Fitting a nanobody to flea ubiquitin-like protein 4a

How does a binder cover an oily patch ringed by positive charge? This site on putative ubiquitin-like protein 4a, from fleas (Pulicidae), sets leucines and valine, which favor burial, beside lysines, which need water or polar partners.

The target sequence is: MKILIKVLKGNDCWLEVNKDTTIKQIKTEAMSRLNISGPQQTLLLAGRPLIDENSVEFYDSIQEGTKLLLVIKKQEILNLNDELVKYLKKFYSDDTAQQLAKSFMIEFKRKTALLSLDDIERLASSDIL

The starting nanobody (VHH) is: QVQLQESGGGLVQAGGSLRLSCAASGNTLSGNFVGWYRQAPGKEREFVASIVDDDFTDYADSVKGRFTISRDNAKNTVYLQMNSLKPEDTAVYYCAVDDDDYYPFDEENLYWGQGTQVTVSS

Folding the sequences together gives this model.
């Protein structure tokens, strides 16, 4: 069956898939055909992230002509989040460390939304992170 | 930081129509994923429709053919035209945007409006 992959802020492509094709295979093939890269890829159908290990058959709504949205995110903040969670787990439970890290990253992103590259470099030298 | 304000909800009889608006401030909606979601009492929030660019739209099966999502870039506003309304469409309708370049796409990482009530009487 043929499905359309729309890449957010990118080009589209048509892929041939079968019911045994995995979501991971779809993402890999789309990125290869469009010569794009990125560390975080989420494939969406009807506003829902699709799970890499699942096949096309797992999703009843995937059929001939189905349109999927591919969202590619940068990894820089996710790496910082992972390192912050790793650090916080030294002092807190896993759930608490993840909640604290998420709260910090939301506020960090909010405060850095207006920063220049030079401002970000100055913040990176601070003891906060 | 983007702020979203939904409007256009209200009480309507079955078979009627409403048009919801989602006005954004603090950032543009253009180029970002914008979605409409709804939550009925006692149920989980569910996807309704989304728009990326002018012409890439998606809809839940339950609303296909009845609802139309659109955008007005000059007003930084996304609309949901709801036709042929059914009592099952009764819910609080939320607008959400993904304007983050770094966090994974997930409902928890979207920026949410406050919601507008839609009530469809039989």
């Amino acid at each position: 069956m043929k499905i359309l992959i729309k890449v957010l802020k990118g080009n589209d492509c048509w892929l041939e898939v079968n019911k045994d094709t995995t979501i991971k295979q779809i993402k890999t093939e789309a990125m290869s055909r469009l010569n794009i890269s990125g560390p975080q890829q989420t494939l969406l159908l009807a506003g829902r992230p699709l799970i890499d290990e699942n096949s096309v058959e797992f999703y009843d709504s995937i059929q001939e002509g189905t349109k999927l949205l591919l969202v590619i995110k940068k990894q820089e903040i996710l790496n910082l989040n992972d390192e912050l969670v790793k650090y916080l787990k030294k002092f807190y439970s896993d759930d608490t460390a993840q909640q604290l890290a998420k709260s910090f990253m939301i506020e960090f992103k909010r405060k850095t939304a207006l920063l220049s590259l030079d401002d970000i470099e100055r913040l990176a030298s601070s003891d906060i992170l | 930081q983007v702020q979203l304000q939904e409007s256009g909800g209200g009480l309507v009889q079955a078979g009627g129509s409403l048009r919801l608006s989602c006005a954004a401030s603090g950032n543009t909606l253009s180029g970002n994923f914008v979605g409409w979601y709804r939550q009925a009492p006692g149920k989980e929030r569910e996807f309704v429709a989304s728009i990326v660019d002018d012409d890439f739209t998606d809809y839940a099966d339950s609303v296909k053919g009845r609802f139309t999502i659109s955008r007005d870039n000059a007003k930084n506003t996304v609309y949901l035209q709801m036709n042929s309304l059914k009592p099952e469409d009764t819910a609080v309708y939320y607008c959400a945007v993904d304007d983050d370049d770094y966090y994974p796409f997930d409902e928890e990482n979207l920026y949410w409006g406050q919601g507008t009530q839609v009530t469809v009487s039989s």

Every structure and outcome here is a computed prediction, untested by experiment. Numbering runs sequentially along each chain, not by an antibody scheme.

Initially, binder Phe33, Val52 and Phe56, in the CDR1 and CDR2 loops, gather around target Leu69, while the acidic CDR3 loop reaches target Lys73 and Lys74. Each trial mutates the running best binder, beginning with this one.

1. What does p.Pro104Tyr do in CDR3? It comes out far behind in the prediction. The proline rests against target Gln40, whereas the variant cannot be placed reliably. Proline's rigidity may help shape the loop.

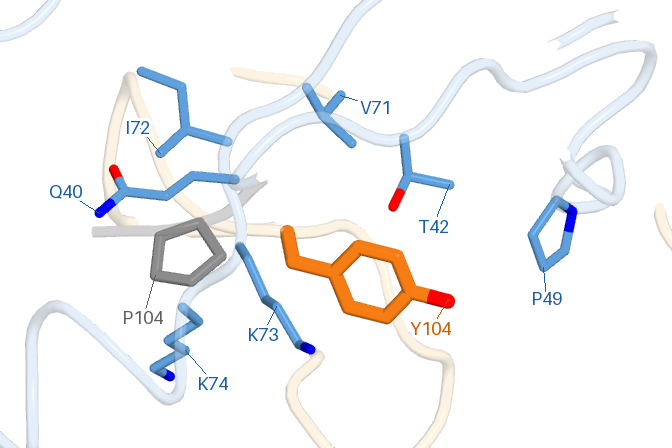
The p.Pro104Tyr site, with the old side chain gray, the new one orange and target residues, including Gln40 and Thr42, blue. In every panel, a dashed line is a polar contact in that particular model; some don't hold up in repeat predictions, and the text doesn't count them.

2. How do p.Asn32Thr, p.Asp58Tyr and p.Asp100Asn, one in each CDR, fare together? The predicted effect is strongly negative. Beforehand, binder Asn32 grazes target Lys9, binder Asp58 hydrogen-bonds to target Ala46's backbone, and binder Asp100's backbone bonds to target Lys73. Afterward no dependable pose emerges, and no single mutation can be blamed.

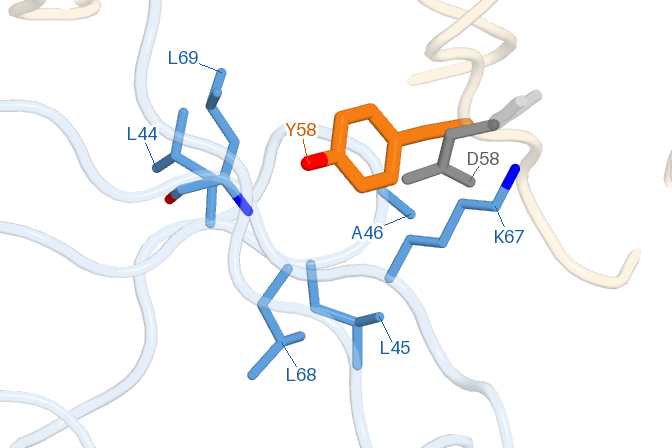
The p.Asp58Tyr site with target Leu45, Ala46 and Lys67.

3. What about p.Asp98Tyr, p.Asp101Asn and p.Pro104Tyr, all in CDR3? The trio comes out behind in the prediction. As the pose shifts, binder Tyr98 meets target Leu8 and Val71, but both replaced aspartates' salt bridges, to target Lys73 and Lys74, disappear. Binder Asn101 makes a backbone hydrogen bond to target Lys73, which binder Tyr104 only brushes. The contributions cannot be separated here.

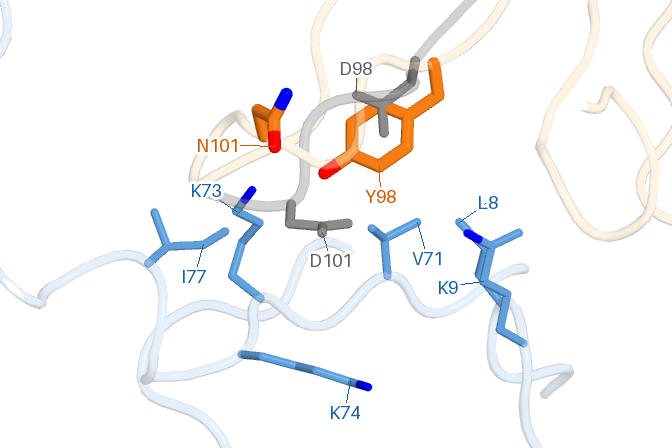
The p.Asp101Asn and p.Asp98Tyr sites with target Leu8, Val71, Lys73 and Lys74.

4. What follows from p.Asp58Phe in CDR2? The predicted effect is large and negative, and the binder's placement becomes uncertain. Phenylalanine cannot reproduce aspartate's hydrogen bond to target Ala46's backbone. Together with trial 2, this suggests a spot suited to a small polar group.

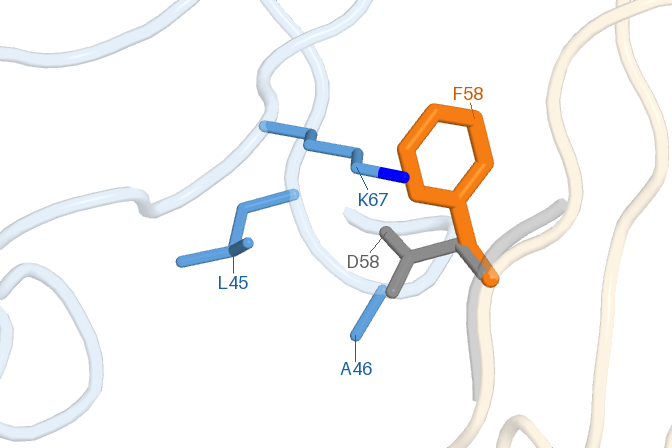
The p.Asp58Phe variant laid onto the earlier pose, with target Leu45, Ala46 and Lys67.

5. How does CDR3 take p.Asp101Pro? The variant falls far behind in the prediction, without a trustworthy pose. The aspartate holds target Lys74 through a salt bridge and a backbone hydrogen bond. Proline lacks both the charge and a backbone NH, and either absence could matter.

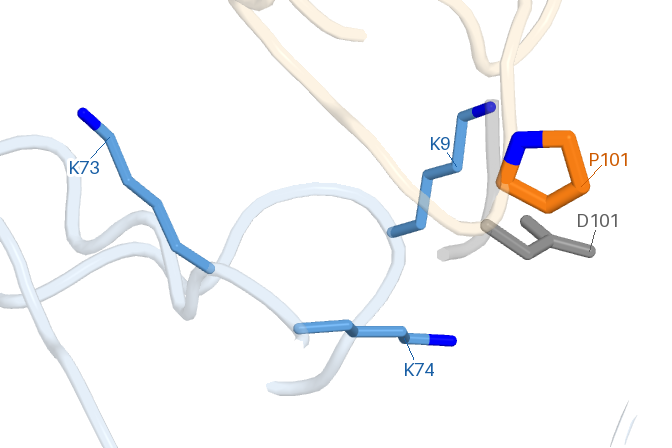
The p.Asp101Pro site with target Lys9, Lys73 and Lys74.

6. What if p.Phe56Trp in CDR2 joins p.Tyr102Asn and p.Pro104Phe in CDR3? The predicted effect is sharply negative. Originally, the phenylalanine lies against target Lys6, Lys67 and Leu69, while the tyrosine and proline both engage target Gln40. With no credible new arrangement, the contacts cannot identify the cause.

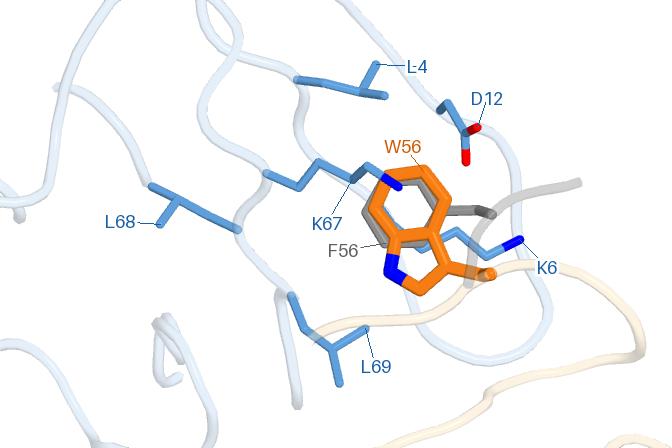
The p.Phe56Trp site with target Lys6, Lys67 and Leu69.

7. What does p.Asp98Tyr do alone? It comes out ahead in the prediction and becomes the running best. A salt bridge to target Lys73 gives way to packing against target Leu8 and Val71, and covering these oily side chains plausibly repays the loss. The pose also shifts: binder Asn32 gains a hydrogen bond to target Lys9, while binder Asp100 loses its backbone bond to target Lys73.

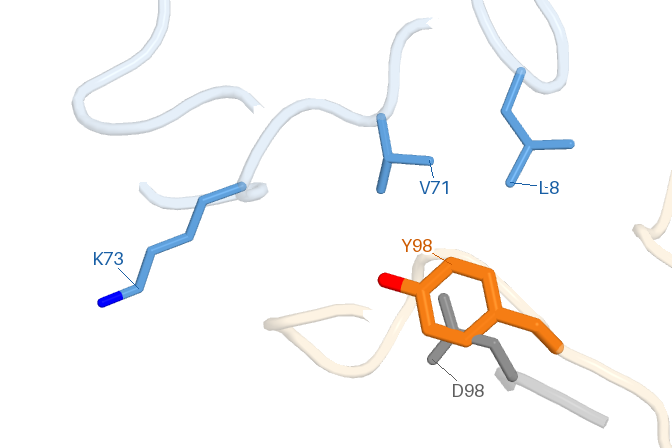
The p.Asp98Tyr site with target Leu8, Val71 and Lys73.

8. How does p.Asp100Glu, a longer acid in CDR3, compare? The predicted effect is negative. In the running best, aspartate forms salt bridges with target Lys9 and Lys74, but glutamate keeps only the former. Side-chain length apparently matters alongside charge.

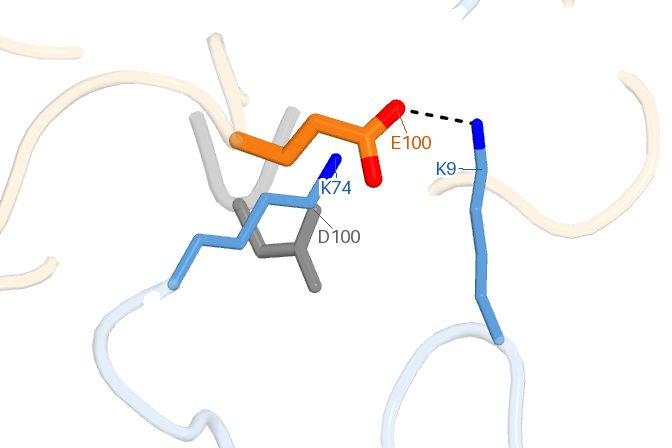
The p.Asp100Glu site with target Lys9 and Lys74, the old binder laid onto the new pose.

9. What happens with p.Phe56Glu in CDR2? It lands far behind in the prediction, with no settled placement. The ring spans target Lys6, Lys67, Leu68 and Leu69. Although lysines might seem to invite an acid, their hydrocarbon stems and the leucines probably prefer a nonpolar partner.

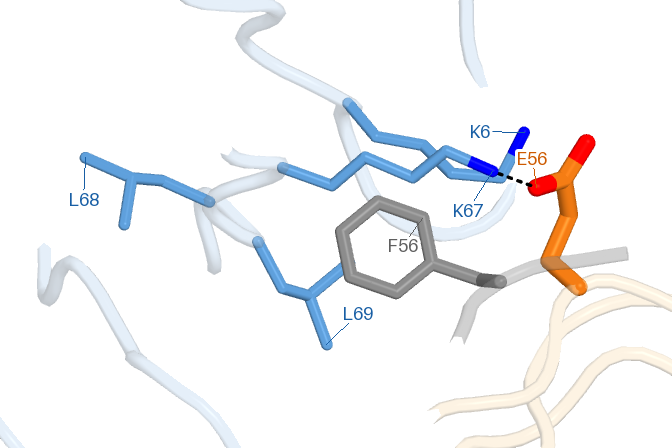
The p.Phe56Glu site with target Lys6, Lys67, Leu68 and Leu69.

10. Where does p.Tyr103Trp in CDR3 leave the design? It comes out ahead in the prediction and is carried forward. Both rings contact target Gln40, Thr42, Val71, Ile72 and Lys73. Tryptophan gives up hydrogen bonds to target Gln41 and Thr42, but bonds to target Gln40 and extends the packing to target Gln41. Its broader face may fit this surface better.

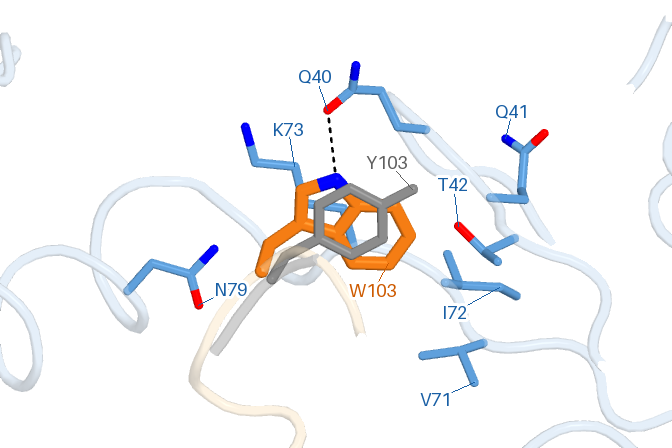
The p.Tyr103Trp site with target Gln40, Gln41, Thr42 and Val71, the old binder laid onto the new pose.

11. What comes of p.Tyr98Gln in CDR3? The predicted effect is strongly negative, and the pose becomes unreliable. Flexible, polar glutamine presumably offers neither the ring's coverage of target Leu8 and Val71 nor the original aspartate's salt bridge.

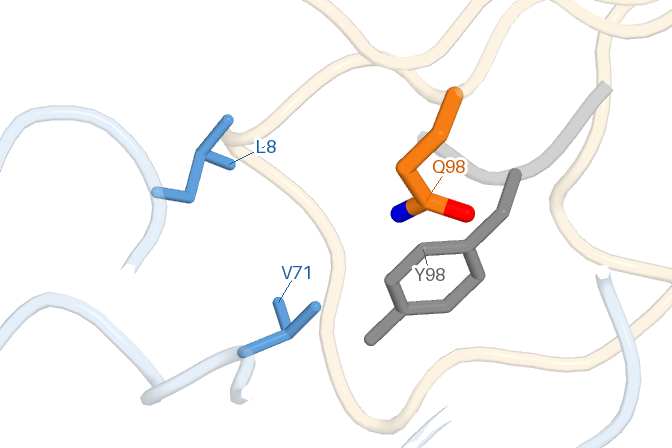
The p.Tyr98Gln site with target Leu8 and Val71.

12. How does p.Phe105Trp fare in CDR3? It comes out behind in the prediction. The larger ring reaches beyond target Leu44 to Thr42, Pro49 and Val71, but the pose shifts and binder Asp100 loses its salt bridges to target Lys9 and Lys74. That cost may outweigh the added packing.

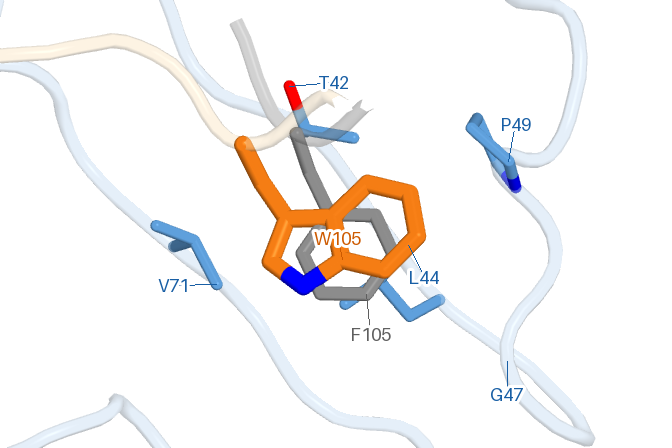
The p.Phe105Trp site with target Thr42, Leu44 and Pro49, the old binder laid onto the new pose.

13. What do p.Asp101Asn, p.Trp103Tyr and p.Phe105Trp do together in CDR3? Their predicted effect is heavily negative. Binder residue 101 loses its salt bridge to target Lys74, and binder residue 103 keeps only target Gln40 and Lys73, although binder Trp105 adds target Thr42 and Pro49. Each mutation could contribute.

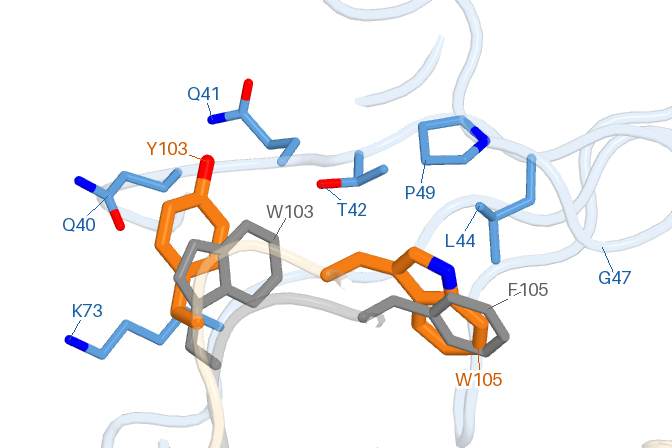
The p.Trp103Tyr and p.Phe105Trp sites with target Gln40, Thr42, Leu44 and Lys73.

14. What about p.Asn32Asp and p.Phe33Tyr in CDR1, with p.Tyr98Trp in CDR3? The set comes out ahead in the prediction, and all three are kept. Binder Tyr33 still meets target Leu69, and binder Trp98 still covers target Leu8 and Val71. Binder residue 32 exchanges its hydrogen bond to target Lys9 for glancing contact. These contacts do not explain the gain, and no mutation earns individual credit.

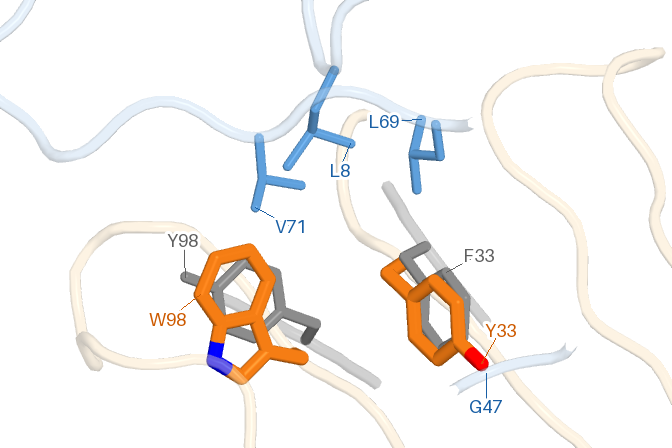
The p.Tyr98Trp and p.Phe33Tyr sites with target Leu8, Leu69 and Val71.

15. What does p.Phe56Ser do in CDR2? The predicted effect is negative. Serine merely skims target Lys6, abandoning the ring's packing along target Lys67 to Leu69, and binder Asp58 loses its bond to target Ala46. A new salt bridge from binder Asp54 to target Lys6 seems insufficient compensation.

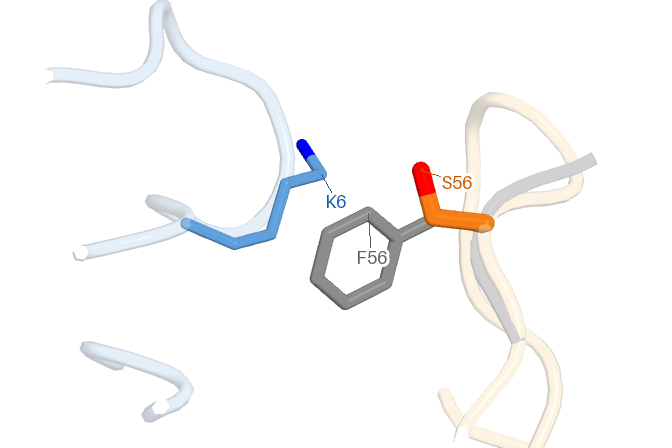
The p.Phe56Ser site with target Lys6, the old binder laid onto the new pose.

16. How does CDR3 respond to p.Asp100Trp? The design comes out far behind in the prediction. Tryptophan leans on target Lys9 and hydrogen-bonds to target Ile72's backbone, but cannot keep aspartate's salt bridges to target Lys9 and Lys74. That loss probably dominates, even though binder Asp32 now pairs with target Lys9.

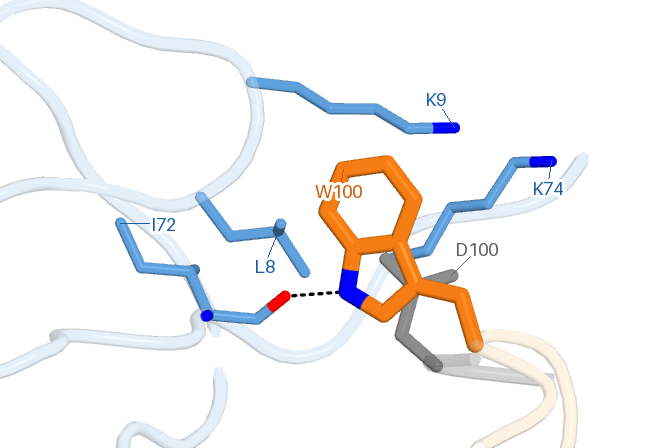
The p.Asp100Trp site with target Lys9, Ile72 and Lys74, the old binder laid onto the new pose.

17. What results from p.Gly31His, p.Val52Glu and p.Asp101Tyr, one in each CDR? The predicted effect is strongly negative, leaving no convincing pose. The glycine lies near target Leu8 and Lys9, the valine against target Leu8 and Leu69, and the aspartate pairs with target Lys74. Added bulk, charge beside leucines or the lost salt bridge could each be responsible.

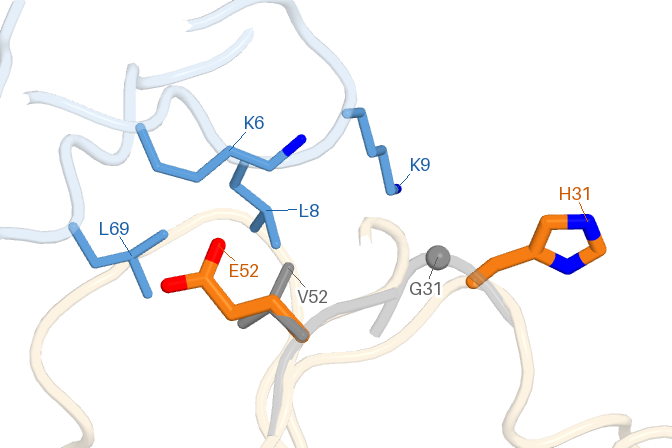
The p.Val52Glu and p.Gly31His sites with target Leu8, Lys9 and Leu69, the variant laid onto the earlier pose.

The overall best is the design from trial 14, far ahead of the start in the prediction and with a confidently modelled interface. Relative to the start, it carries p.Asn32Asp, p.Phe33Tyr, p.Asp98Trp and p.Tyr103Trp.

Its sequence is: QVQLQESGGGLVQAGGSLRLSCAASGNTLSGDYVGWYRQAPGKEREFVASIVDDDFTDYADSVKGRFTISRDNAKNTVYLQMNSLKPEDTAVYYCAVWDDDYWPFDEENLYWGQGTQVTVSS

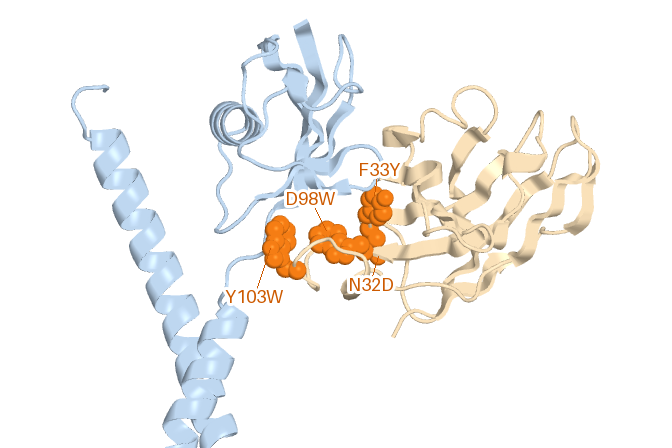
The final complex, with the target pale blue, the binder pale orange and side chains that differ from the start as orange spheres.

What does this target want from a binder? The predictions favor aromatic coverage of its strands: a ring at binder position 98 over target Leu8 and Val71, binder Trp103 across target Gln40 to Thr42 and Val71 to Lys73, and binder Phe56 against target Lys6 and Lys67 to Leu69. Binder Tyr33, Phe47, Val52 and Phe105 complete the packing. Around it, they favor short acids, with binder Asp100 between target Lys9 and Lys74, binder Asp101 beside target Lys74, and binder Asp58 at target Ala46's backbone.

On the binder, the predictions disfavor glutamate or serine at 56, glutamine at 98, rings at 58 or 100, a longer acid at 100, proline at 101, tyrosine at 104 and tryptophan at 105. Extra packing appears most useful when it leaves the CDR3 salt bridges to target Lys9 and Lys74 intact.